# Reading a nanobody interface on phytanoyl-CoA dioxygenase

The target was a phytanoyl-CoA dioxygenase from Gammaproteobacteria, and the binder a 121-residue nanobody. The site comprised several strands and neighbouring loops, with aromatic side chains set among charged ones.

Target sequence: MPFEEDGFEILESFISCEEIESIKQELAAMECKGGGIRNADKKLSSVTNLVESEKYLSLASTYLSSKAELVRSIVFVKSIENNWLVTWHQDKTVAVSKEFDIPGWGPWSKKDSVLHVQPPVEVLEQMVTFRVHLDESTEENGCLKVIPYSHREGVMSQESIHSYTKSHSAISCVAPLGSALVMRPHVLHASSRAKSTQPRRVLHIEYSSYQLPGGATWA

Starting nanobody: QVQLVETGGGSVQAGDSLTLSCAASERNFSAYIVGWYRQVPGKEREPVAALFLSDGITNYADSVEGRFTISRDNAKNTMYLRMSSLKPEDTAVYYCAAENVISSEIIFEYWGQGTQVTVSS

Modelled complex:
């Protein structure tokens, strides 16, 4: 299985043209400052409908080999105003309904009124991210790069990331409109600056099968 | 609840240098990315510089590369933008911003209130 072995894969035709258009219309009616919209599933009805649909919950459950639940959704808009090089990193946080004091969880933060925490790596190992391309993803517009197999290293220190990236090859994740990059949160990934002036919109969706402690739910 | 506070703005002559500072109001505030933006009245806010705090990688807008330097003093939890060889077109309100990264994308959620920089010819 490419996803399990490589830590990522690309699915073409992940969402329909109608789904794309619905999201783009809602985005056009909103003012996106700072590069996107957090908690998109709570703010955009087109995103709510998509992420809660049986189609995508079932697909996530297949990747997780267990019942999936939505963790978080974010719409990103990369444009000339926020066109930054993003260095090699792992996605290490989740959004939860309440704070709890259990070893291995932390640090905690609050963003847009929602609690976030870095969980133990076992939680990340029970997550799948769909990075859905609302625009074509190309090298010219700063597509994501990933290092295959890097999720097998668990959560890495910055020193380990530096060493690993010098000794392992990256793959550019070029993908057509409506595709998704499917990945483990902790696969190493990065992007470069976009050379194009056209905006690039991405819907980032995280699902998990992990059972949260203490009666907490995903936010 | 987290506030970023910019200081160090002011009026200078073309060719001068100026250093802006950005401090977080909360103890234990941390971020992966600190950025500086600027805005001329009637125009959109534009990026100036960013610093990834974990590895020290920096990004600069083409218009300021070679003249501006973003840096951090870890002991003071304070970020800086050193601006040298200032030009009248650098006149703007400068904002600092901070955030973490998700999926190689950035949303700057924490913003300062801004500090004015004016460069006379």

All structures and outcomes here were computed, and none was confirmed by experiment. Numbering runs sequentially along each chain and follows no antibody scheme.

At the outset, the binder's CDR3 loop (including positions 99–110) made most of the contacts, while its framework and CDR2 met the target around Trp84. Each mutant was built on and compared with the incumbent, the best design so far.

## E109A

Binder Glu109 formed a salt bridge with target Arg38 and a hydrogen bond to the backbone of Asp112. Alanine was predicted to be tolerated, and the incumbent stayed. Only packing on target Lys111 survived, but relief from repulsion by Asp112 may have offset the losses.

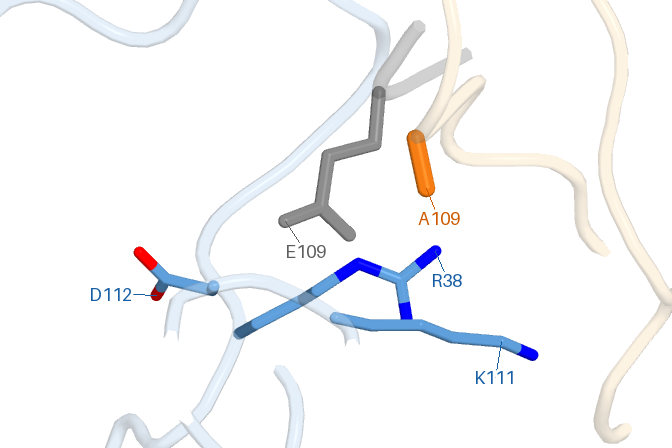
E109A beside target Arg38, Lys111 and Asp112, with the old side chain gray, the new one orange and target residues blue. Each close-up shows one of several predicted models, with close polar atoms joined by dashes; the text follows the consensus of the predictions, so the two can differ.

## S54T + S104L + Y110D

In the binder, Ser54 hydrogen-bonded to target Gln158, Ser104 to Ala190's backbone, and Tyr110 to Lys110's backbone. The mutant underperformed in silico and was dropped. Leu104 packed on target Arg131, Leu144 and His189, and Asp110 paired with Lys111, perhaps too little to repay those three lost bonds.

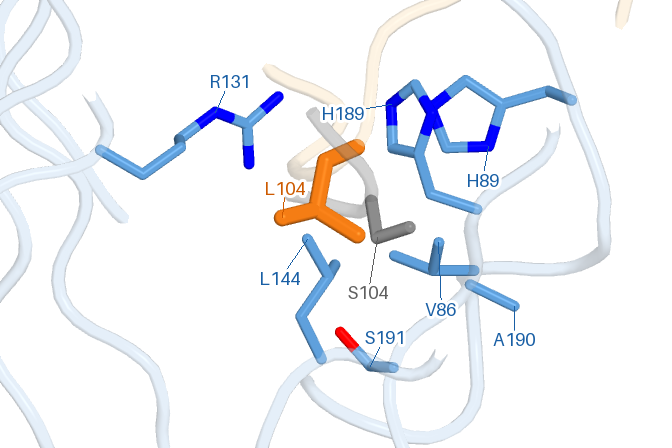
S104L among target His89, Arg131, Leu144, His189 and Ala190.

## S104L + I106L + I107A

Besides Ser104, this mutant altered binder Ile106, which lay on target Trp84 and Val86, and Ile107, which covered Gly35, Gly36 and Phe76. The combination was predicted to be severely damaging and was discarded. No reliable binding pose emerged, so no single change could be blamed.

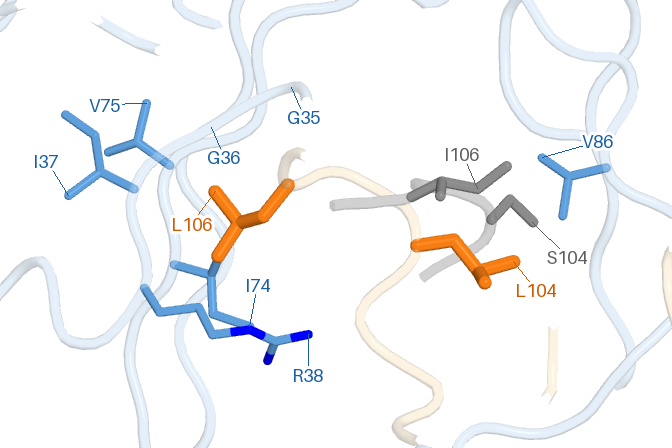
S104L and I106L in superposition, with target Arg38, Ile74 and Val86.

## V101Y

Binder Val101 rested on target Val86 and His89. Tyrosine outperformed it in silico and was carried forward. The new side chain lay on target Thr93, while binder Ile102 moved onto His89 and Asn100 and Ser104 gained hydrogen bonds to target Lys111 and His189. The benefit may have come from this resettling of the loop.

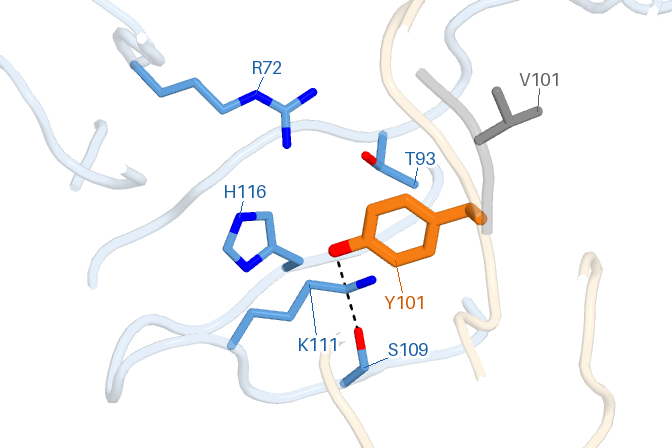
V101Y in superposition, with target Arg72, Thr93, Lys111 and His116.

## N100D

Binder Asn100 now hydrogen-bonded to target Lys111. Aspartate made no appreciable difference in silico and was not kept. It formed a salt bridge with the same lysine, apparently an even trade, perhaps because charged groups cost more to pull from water.

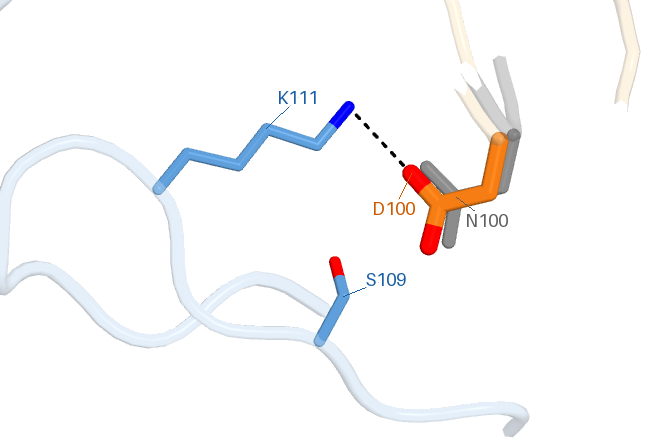
N100D near target Ser109 and Lys111.

## Y101R + S103A + Y110H

Binder Tyr101 lay on target Thr93, Ser103 hydrogen-bonded to Arg72, and Tyr110 only grazed Ser109 through Lys111. This mutant underperformed badly in silico and was rejected. Arg101 brought positive charge near target Arg38 and Arg72, Ala103 lost the hydrogen bond, and His110 found no lasting partner. Repulsion was a plausible contributor, though untested alone.

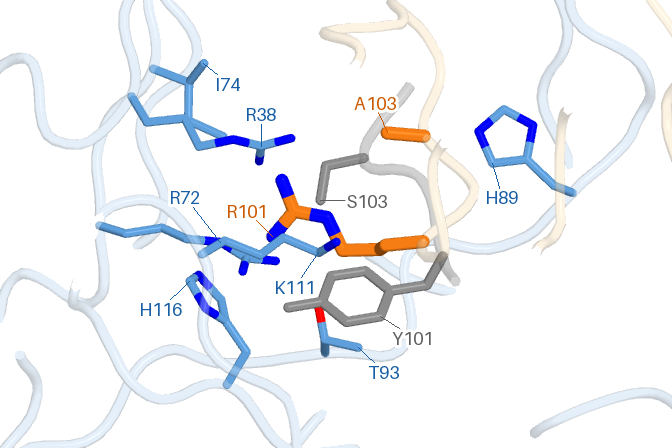
Y101R and S103A among target Arg38, Arg72, His89 and Thr93.

## S103T

Binder Ser103, bonded to target Arg72, became threonine. The change was predicted to be advantageous and joined the incumbent. Thr103 packed on target Ile74 and His204, suggesting that its extra methyl group filled space serine had left open.

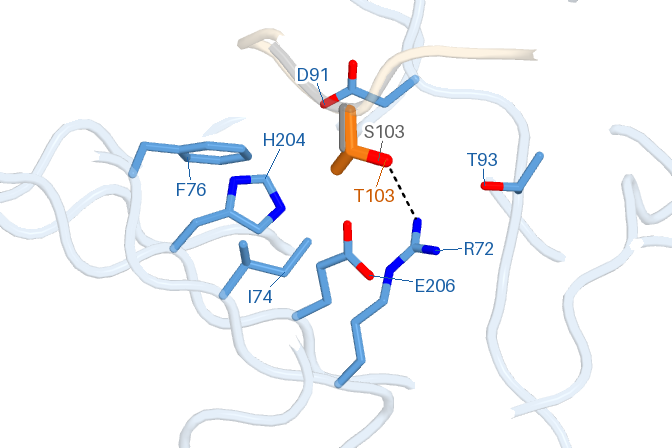
S103T beside target Arg72, Ile74 and His204.

## I102F

Binder Ile102 sat against target His89. Phenylalanine underperformed in silico, so isoleucine stayed. The ring also reached target Val86, but binder Asn100 lost its bond to Lys111, suggesting that the added bulk disturbed the loop.

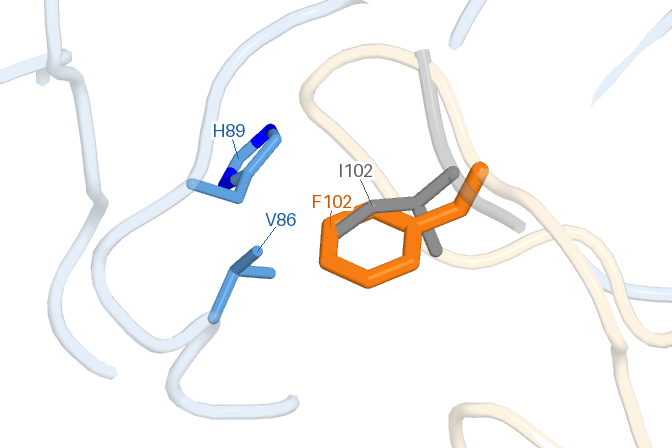
I102F against target Val86 and His89.

## I107T

Binder Ile107 covered target Gly36, Arg38 and Phe76, and its backbone bonded to Arg38. Threonine was predicted to be highly damaging and was rejected. It still touched Phe76 and hydrogen-bonded to Arg38, but gave up packing on Gly36 and Arg38. A smaller, polar side chain probably covered this patch poorly.

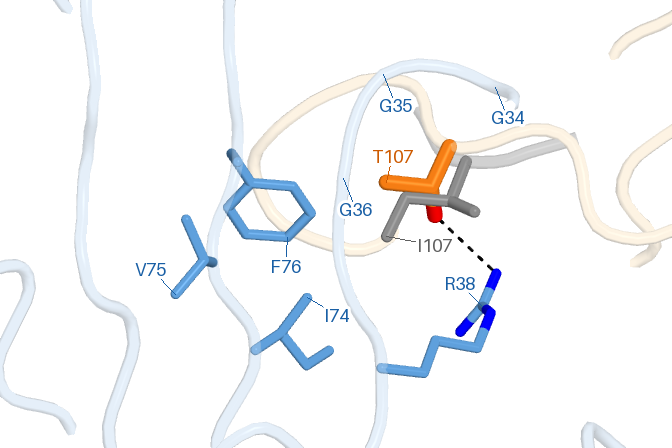
I107T near target Gly36, Arg38 and Phe76.

## E99Y

Binder Glu99 formed salt bridges with both Arg38 and Lys111 of the target. With tyrosine, the design underperformed sharply in silico and was set aside. It had no dependable pose, plausibly because a bulky neutral ring could not replace a carboxylate between two positive charges.

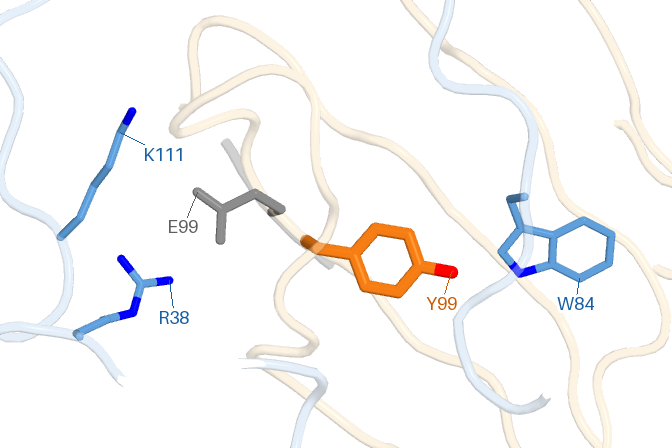
E99Y with target Arg38, Trp84 and Lys111.

## S54T + E99S + E105Q

Binder Ser54 touched target Gln158, Glu99 bridged Arg38 and Lys111, and Glu105 paired with Lys78, Arg131 and Arg200. Together the changes were predicted to be very damaging, and none was kept. The binder could not be placed with confidence. Removing two acids from a basic site was the likeliest cause, though their shares were unresolved.

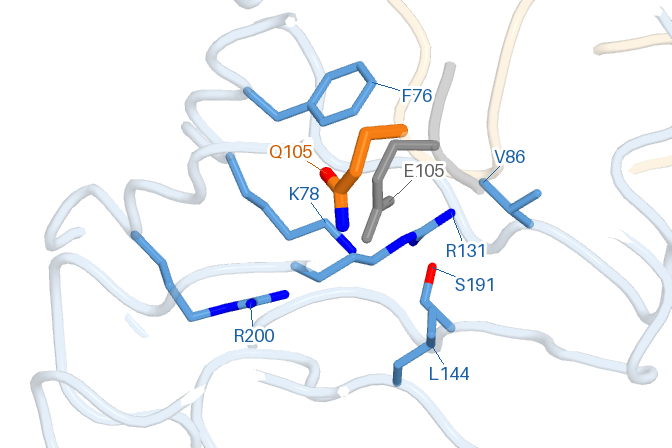
E105Q among target Phe76, Lys78, Arg131 and Arg200.

## Y101N

By now binder Tyr101 touched target Thr93 and Lys111 and hydrogen-bonded to His116. Asparagine was predicted to be tolerated, without displacing the incumbent. It kept only the Thr93 contact, which implied that the ring itself was dispensable.

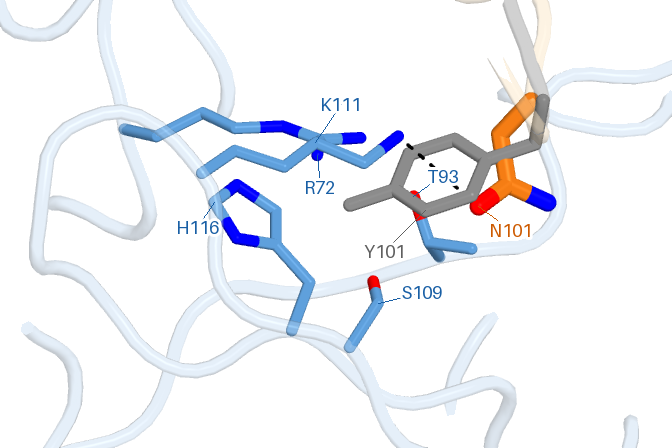
Y101N near target Thr93, Lys111 and His116.

## N100D + Y101D + S104N

Binder Asn100 bonded to target Lys111, Tyr101 to His116, and Ser104 to Asp91 and His189. This mutant outperformed the incumbent in silico and replaced it. Asp100 paired with Lys111, and Asp101 hydrogen-bonded to Thr93. Asn104 packed on target Phe76, Arg131 and His204 while bonding to Arg131 and His189. Since N100D alone had been neutral, the gain probably involved the other changes, whose effects could not be separated.

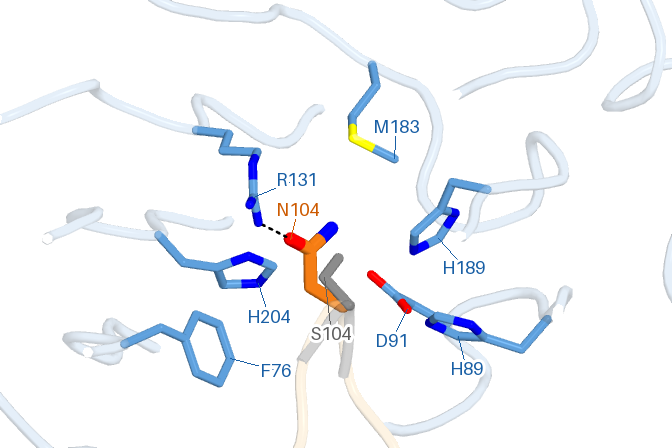
S104N among target Phe76, Asp91, Arg131, His189 and His204.

## F52M

In CDR2, binder Phe52 spanned target Leu85, Val86 and Thr87. Methionine was predicted to be damaging and was not adopted. It reached only Thr87, so the broad ring probably covered this loop better than a flexible chain could.

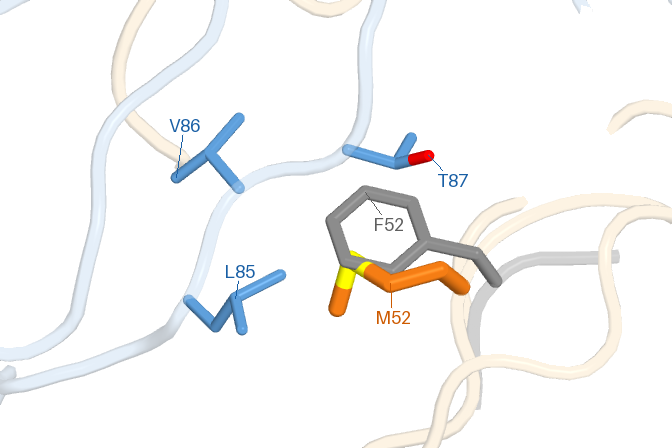
F52M along target Leu85, Val86 and Thr87.

## S54G + I102L + I107L

Binder Ser54 touched target Gln158, Ile102 touched His89, and Ile107 lay over Gly36, Arg38 and Phe76. The mutant underperformed heavily in silico, leaving the incumbent in place. Gly54 scarcely reached Gln158, and binder Thr103 slipped off target Arg72 and Ile74. Both leucines retained the old contacts, however, so the contacts did not readily explain so large a drop.

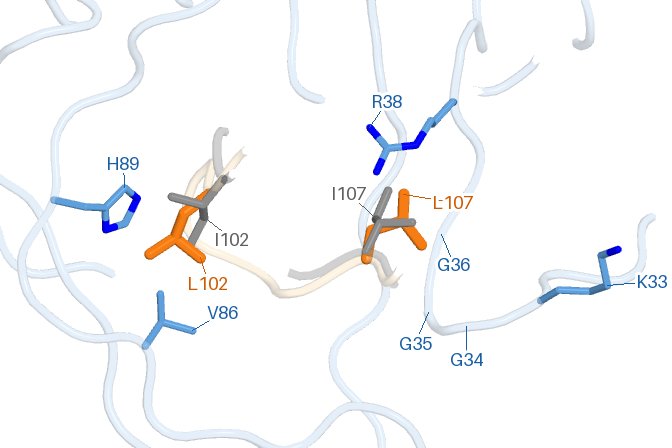
I107L and I102L with target Gly36, Arg38, Val86 and His89.

## F52Y + S54V + D55Y

Binder Phe52 covered target Leu85 through Thr87, Ser54 met Gln158, and Asp55 hydrogen-bonded to Thr87. The set was predicted to be damaging and was dropped. Tyr52 and Tyr55 bonded to the target backbone at Leu85 and Trp88, and Val54 still touched Gln158. However, binder Asn59 and Tyr60 lost their bonds to target Leu85 and Arg193, as though the larger residues had shifted CDR2.

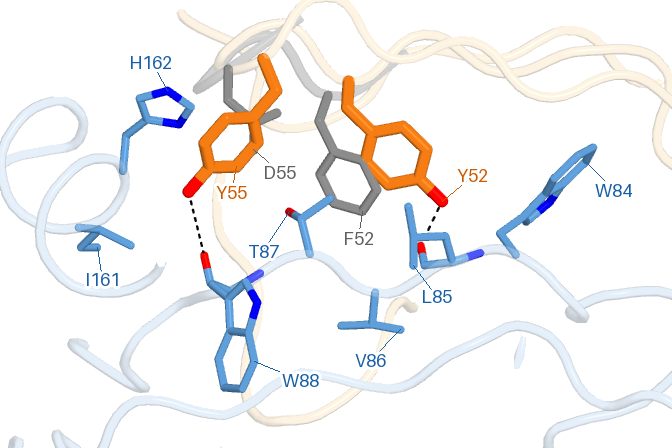
F52Y and D55Y beside target Leu85, Val86, Thr87 and Trp88.

## A50Y + E105D + I107L

Binder Ala50 touched target Trp84, Glu105 paired with Lys78, Arg131 and Arg200, and Ile107 lay over Gly36, Arg38 and Phe76. This mutant underperformed in silico and was not retained. The shorter Asp105 lost its salt bridges, and Leu107 its backbone bond to Arg38. Tyr50 bonded to target Asn82 but seemed to displace binder Tyr37 from Trp84. Any of these losses could have contributed.

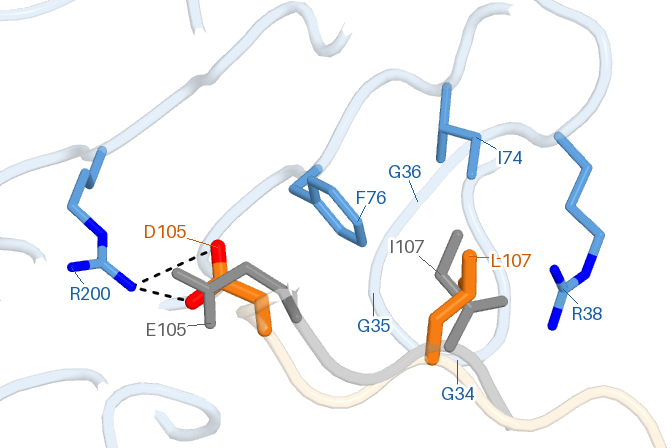
I107L and E105D near target Gly36, Arg38, Phe76 and Arg200.

## The resulting design

The best design carried N100D + Y101D + S103T + S104N, all in CDR3. It far outperformed the starting nanobody in silico, and its interface was modelled with confidence.

Final nanobody: QVQLVETGGGSVQAGDSLTLSCAASERNFSAYIVGWYRQVPGKEREPVAALFLSDGITNYADSVEGRFTISRDNAKNTMYLRMSSLKPEDTAVYYCAAEDDITNEIIFEYWGQGTQVTVSS

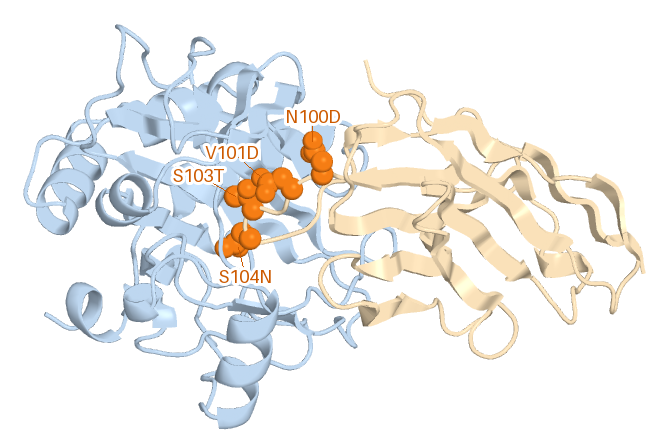
The final complex, with the target pale blue, the binder pale orange and the side chains that differ from the start as orange spheres.

## What this target wants from a binder

The predictions favored acids facing the target's basic residues: binder Glu99 for Arg38 and Lys111, and a full-length glutamate at 105 for Lys78, Arg131 and Arg200, although 105 was never changed alone. Binder positions 100 and 109 were more forgiving.

Within CDR3, they favored a polar or acidic residue at 101 near target Thr93, threonine at 103 against Ile74 and His204, and, as part of a combination, asparagine at 104 beside Arg131 and His189. Nonpolar coverage came from binder Ile102 on target His89, Ile107 on Gly36, Arg38 and Phe76, and Phe52 along Leu85 through Thr87. Binder Tyr37, Ala50, Ile106 and Phe108 surrounded target Trp84.

The predictions argued against removing the acid at 99, adding a ring at 102, shrinking 107 to a polar residue or placing methionine at 52. Less certainly, they disfavored positive charge at 101 and extra bulk in CDR2. New contacts often failed to compensate when existing ones were disturbed.